Interviewer: What surface does the binder cover?

Designer: A largely helical patch, mixing hydrophobic and charged side chains, on an Actinomycetes core-binding (CB) domain-containing protein. All structures and binding effects here are computed, with no experimental test behind them.

Interviewer: The target sequence is: MSRDDVAAAQGALLRAVLAGADVPPGFDPEVVRVEAAALLGKRRRIVRDIDPETADALGDRFAELFAEYARGNPRRSGSRFREDAAAFAEWAVEHGHLPRARRRWWRKER

The binder, a nanobody numbered sequentially along its chain, starts as: QVQLVESGGGLVQAEGSLRLSCLVSGDVDGDIFMGWYRQAPGKQREFVARIFDNGNTYYADSVRGRFTISKDNSKKTLYLQMGSLQPEDTAVYYCRLLSDDDYWGQGTQVTVSS

Predicted starting complex, target first:
Amino acid sequence: MSRDDVAAAQGALLRAVLAGADVPPGFDPEVVRVEAAALLGKRRRIVRDIDPETADALGDRFAELFAEYARGNPRRSGSRFREDAAAFAEWAVEHGHLPRARRRWWRKER
Amino acid sequence: QVQLVESGGGLVQAEGSLRLSCLVSGDVDGDIFMGWYRQAPGKQREFVARIFDNGNTYYADSVRGRFTISKDNSKKTLYLQMGSLQPEDTAVYYCRLLSDDDYWGQGTQVTVSS
């Protein structure tokens, strides 16, 4: 197998795992599905840990809405956790799942 | 290369107190939050407390009112003051730092005897 064939296969696998593209030949679709779910779960937990208030506001819907967001917004190499959490919160506002943020009653005024 | 080193664990009687420390060594480009987690034998690791870079704190319901998280940025040290300890608090306690990477310490054992 040439280096070009390996690079192409790796690229196709990453698209399948991260973005839901078709599973490339030579890979077990069930293994890819499990790996994609694990990566999604880790990403979701980090976003919840960064912004628990948004996650709590969405309640039982958080996991499903985050999965929807993630399908349209795959992580890229070098992207930052804080930016991902902010993008999810804005995505949720834009799609009508959260109101635009206001200062919470228990926080100090600027 | 970043390392988190916990200290302050040990054996303590029920109703006692203990203070855990976590020293951050190496260069970190700021933190989003630091936190404490714990894992009892045969159980999954669970969240204990979190402190964000703006000073906001969050606690698991099981420790609220008994534990206090704090940090000293000048000493690069995270603390967990644990009061009113019970045998159910027995676990390995882990320090966590989330920045552009997700760092974990090796853990420190806390054992609360009845």

The first step is Y58R. The binder's Y58, in CDR2, rests on target P52 and hydrogen-bonds to E53. What is the net effect on binding?

Designer: Essentially none is predicted, so the starting design remains the current lead. Arginine keeps the P52 contact and pairs with target D56, apparently trading one polar interaction for another.

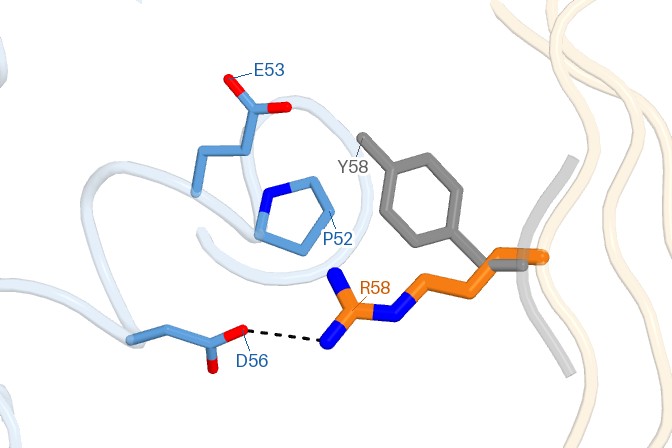
Y58R near target P52, E53 and D56, with the old side chain gray, the new one orange and target residues blue. The close-ups each come from a single predicted structure, whose polar contacts are dashed; only those that persist from model to model count as bonds in the text.

Interviewer: Next come R50Y, F52L and Y58L, all in CDR2. Binder R50 forms a salt bridge with target D49, F52 lies against target I50, and Y58 meets P52 and E53. What is the expected outcome?

Designer: Probably much diminished binding, with no reliable placement of the binder. Losing a charge pair and two aromatic contacts could explain it, but their shares can't be separated.

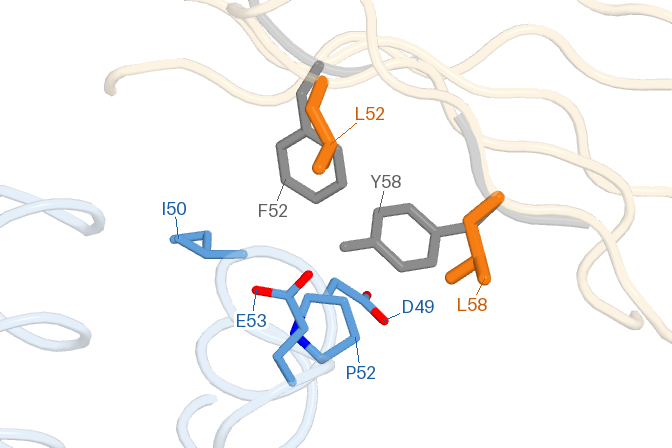
Y58L and F52L, overlaid on the earlier pose, near target D49, I50, P52 and E53.

Interviewer: Does F52W alone, replacing that ring against target I50, weaken or strengthen the association?

Designer: It strengthens it in the prediction and becomes the current lead. Tryptophan touches target I50, P52, W105 and W106 and hydrogen-bonds to the I50 backbone. Its larger ring and NH donor likely offer what phenylalanine cannot. Binder I32 also reaches target F81, while binder R50 and N54 gain hydrogen bonds to the backbones of D49 and W105, respectively.

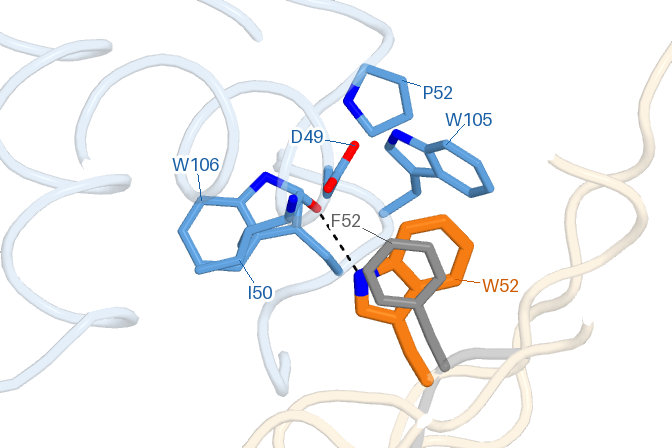
F52W among target D49, I50, P52, W105 and W106.

Interviewer: Now F33W, R96K and S99I. In CDR1, F33 sits on target D49 and I50; in CDR3, R96 pairs with D49 and S99 grazes F81. Is this variant going to bind worse?

Designer: Yes, far worse by prediction, and its position is uncertain. A bulkier ring or shorter cation might fit poorly around D49, though no single substitution can be blamed.

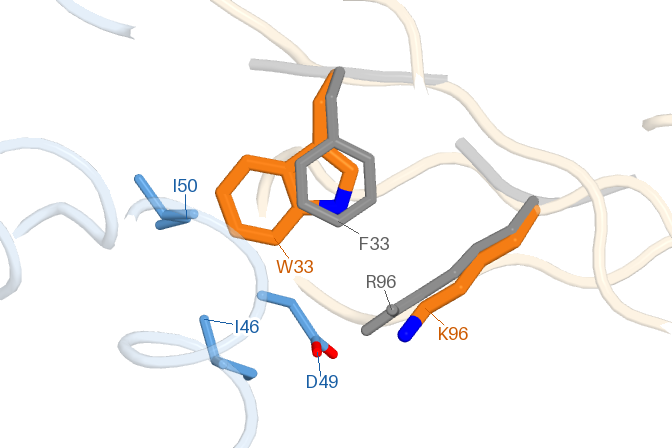
F33W and R96K, overlaid on the earlier pose, near target I46, D49 and I50.

Interviewer: The binder's I32, in CDR1, touches target I50, F81 and R82. What is the net effect of I32V?

Designer: A large predicted loss. Valine keeps I50 and R82 but no longer reaches F81, suggesting that isoleucine's extra carbon completes the hydrophobic packing.

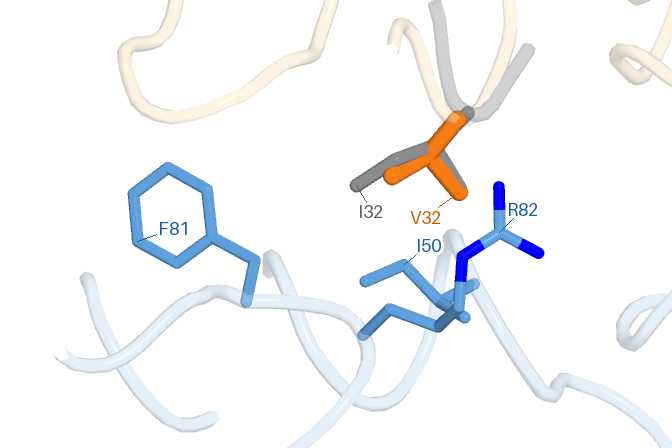
I32V beside target I50, F81 and R82.

Interviewer: What should we expect from R96Y, at the binder arginine paired with target D49?

Designer: Probably far weaker binding, without a dependable pose. Tyrosine has no positive charge, so the missing salt bridge is a likely cause.

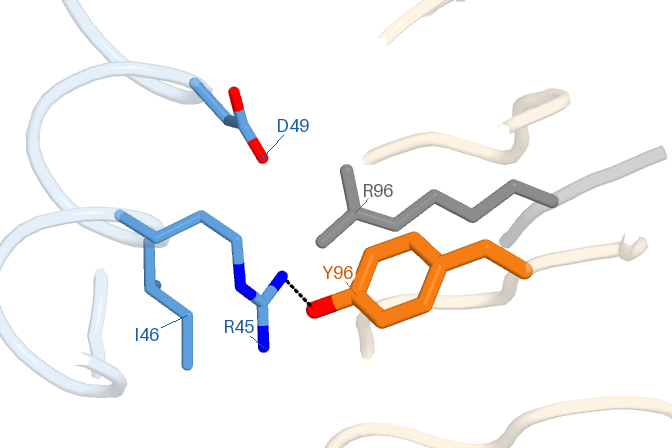
R96Y near target R45, I46 and D49.

Interviewer: Does F33L, changing the binder's ring over target D49 and I50, weaken or strengthen binding?

Designer: It is predicted to weaken it greatly, leaving the binding geometry unresolved. Leucine is still hydrophobic, so phenylalanine's particular size and flat shape seem to matter.

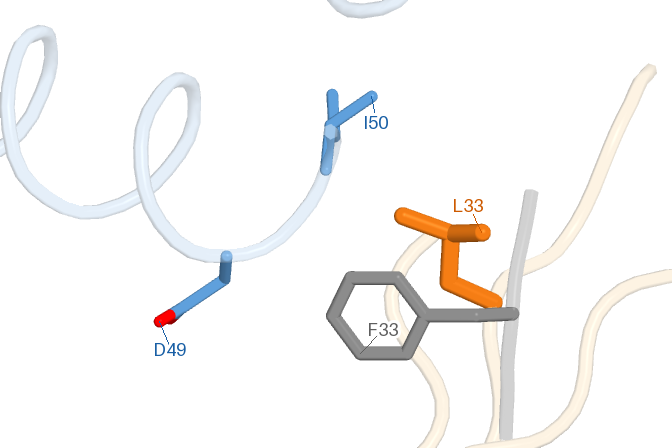
F33L, overlaid on the earlier pose, beside target D49 and I50.

Interviewer: Binder S99 only brushes target F81. Will S99G bind worse?

Designer: No, about equally in the model, and the current lead stays. Glycine's contact is just as marginal, so the serine side chain probably contributes little.

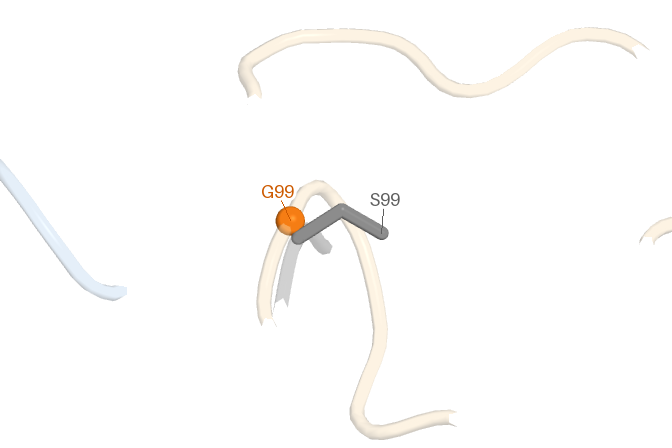
S99G, with no target residue close enough to be drawn.

Interviewer: Take F33Y, D53N and Y58V. In the current lead, F33 covers target D49 and I50, D53 in CDR2 pairs with R82 and K108, and Y58 now leans on W105. What is the net effect?

Designer: A large computed loss, with no convincing pose. The added hydroxyl, lost charge and smaller side chain could each contribute.

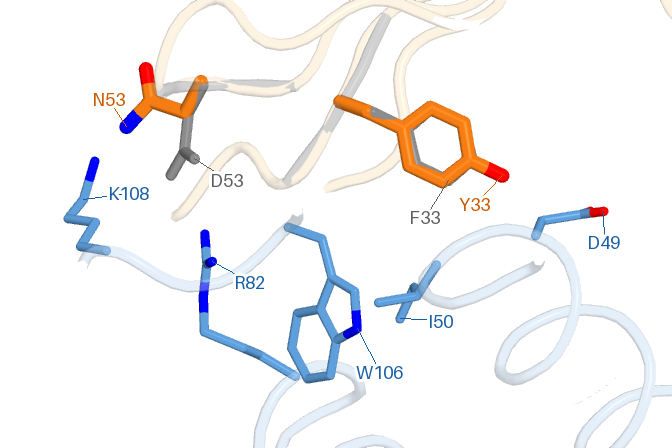
F33Y and D53N, overlaid on the earlier pose, near target D49, I50, R82, W106 and K108.

Interviewer: The binder's D100, in CDR3, makes a salt bridge with target R80. What is the expected outcome of D100N?

Designer: Probably diminished binding. Asparagine still touches R80 but cannot form the salt bridge. As the shapes are so similar, charge is the likely difference.

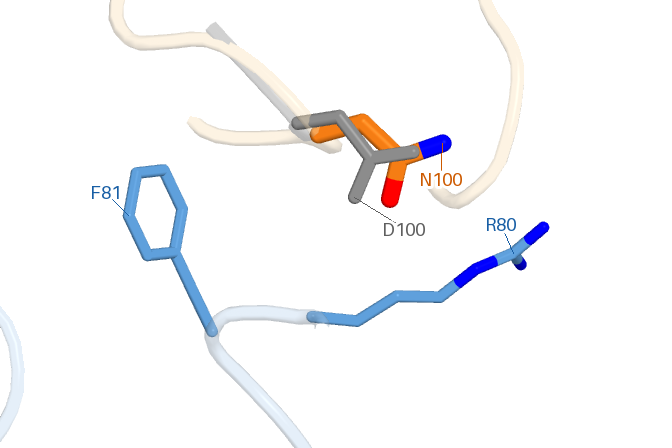
D100N beside target R80 and F81.

Interviewer: Does D53T, at the binder aspartate bridging target R82 and K108, weaken or strengthen the association?

Designer: The prediction is that it weakens it. Threonine loses both salt bridges and only skims W106 and K108. This basic spot appears to favor an acidic partner.

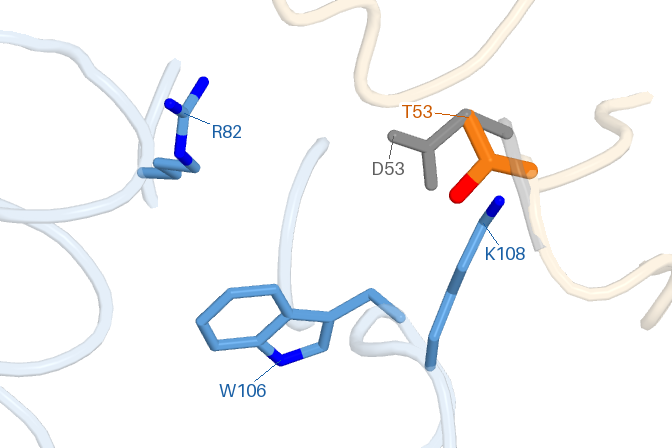
D53T near target R82, W106 and K108.

Interviewer: Binder G30, in CDR1, has no consistent target contact. Is G30D going to bind worse?

Designer: No, it is predicted to bind better, and becomes the current lead. Aspartate lies against target R80 and forms salt bridges with R80 and R82, while binder D29 also pairs with R80. The added negative charge plausibly complements these arginines.

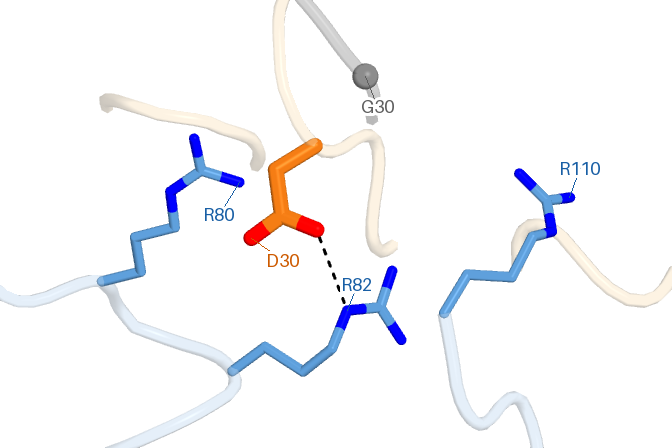
G30D near target R80, R82 and R110.

Interviewer: Then D30E, I32E and F33Y. Binder D30 pairs with target R80 and R82, I32 contacts I50, F81 and R82, and F33 rests on D49 and I50. What is the net effect?

Designer: A steep predicted loss, with the binder's placement in doubt. Putting a charge against hydrophobic I50 and F81 may be costly, but the other substitutions could also matter.

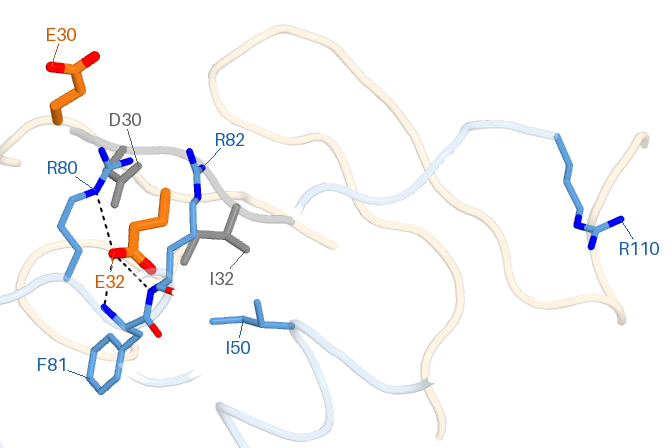
I32E and D30E near target I50, R80, F81, R82 and R110.

Interviewer: Binder D102, in CDR3, has only faint contact with target I46 and F81. What is expected of D102F?

Designer: Probably much poorer binding, and no trustworthy pose. Those slight contacts don't explain so large an effect.

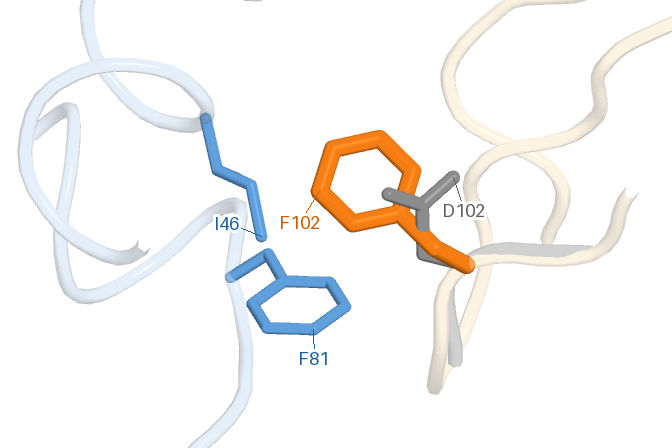
D102F, overlaid on the earlier pose, near target I46 and F81.

Interviewer: Consider D29F, N56S and Y58R. Binder D29 pairs with target R80, while N56, in CDR2, and Y58 have no stable target contact in the current lead. Do these weaken or strengthen the association?

Designer: Together they strengthen the modeled association, and all three enter the current lead. F29 lies against R80, R58 touches P52 and pairs with target D56, and S56 still has no lasting contact. Binder N54 also settles against W105. An aromatic ring can suit arginine's flat face, and R58 engages an idle position, but Y58R alone was neutral in the starting design, so the credit can't be assigned.

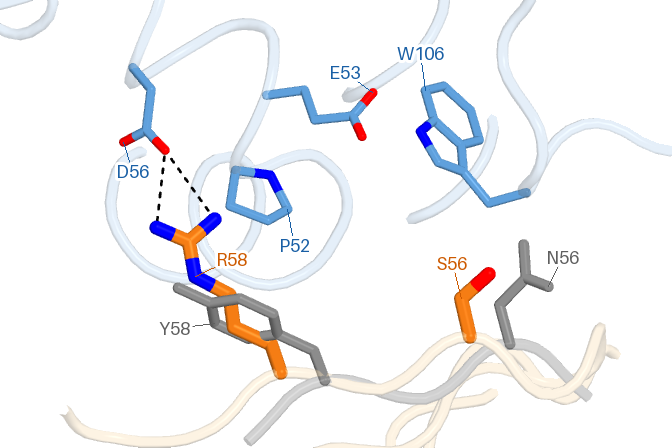
Y58R and N56S near target P52, E53, D56 and W106.

Interviewer: Next are W52F, D100L and D102S. Binder W52 hydrogen-bonds to the target's I50 backbone and touches P52 and W105. D100 now only grazes F81, and D102 brushes I46 and F81. Will this bind worse?

Designer: Yes, much worse in the prediction, with no settled pose. Undoing the earlier tryptophan gain plausibly contributes, though both CDR3 acids disappear too.

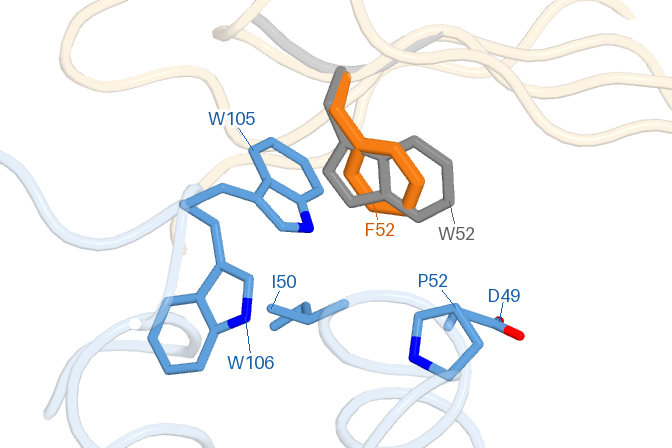
W52F, overlaid on the earlier pose, near target D49, I50, P52, W105 and W106.

Interviewer: What is the net effect of D102G alone, at that light contact with target I46 and F81?

Designer: A large predicted loss, again with uncertain placement. Since both a bulky ring and no side chain fare badly, aspartate may support CDR3's shape or supply useful charge. The contacts leave that open.

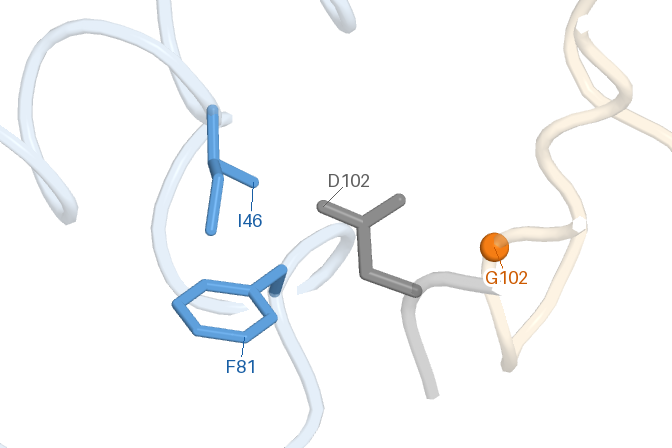
D102G near target I46 and F81.

Interviewer: Which design is best overall?

Designer: The one carrying D29F, G30D, F52W, N56S and Y58R. It is predicted to bind far better than the start, with moderate confidence in its interface.

Its sequence is: QVQLVESGGGLVQAEGSLRLSCLVSGDVFDDIFMGWYRQAPGKQREFVARIWDNGSTRYADSVRGRFTISKDNSKKTLYLQMGSLQPEDTAVYYCRLLSDDDYWGQGTQVTVSS

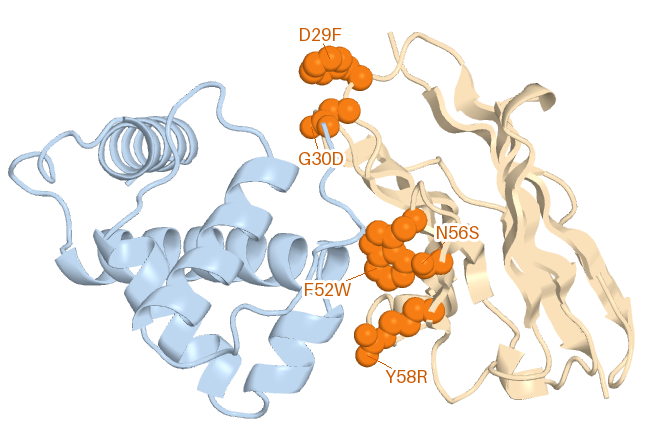
The final complex, target pale blue and binder pale orange, with side chains that differ from the start as orange spheres.

Interviewer: What does this target want from a binder?

Designer: The predictions favor closely fitted hydrophobic side chains around target I46, I50 and F81, supplied by binder I32, F33 and L98. They favor tryptophan at binder position 52, reaching P52 and W105 while hydrogen-bonding to the target backbone.

Around that core, they favor complementary charges: binder R50 and R96 at target D49, and binder D30 and D53 toward the basic R80, R82 and K108. F29 on R80 and R58 at D56 fit too, although their individual benefit is unproven.

They argue against shrinking I32 or F33, replacing R96, or removing the charge of D53. D100 and D102 also look worth keeping, even though both barely reach the target in the final model.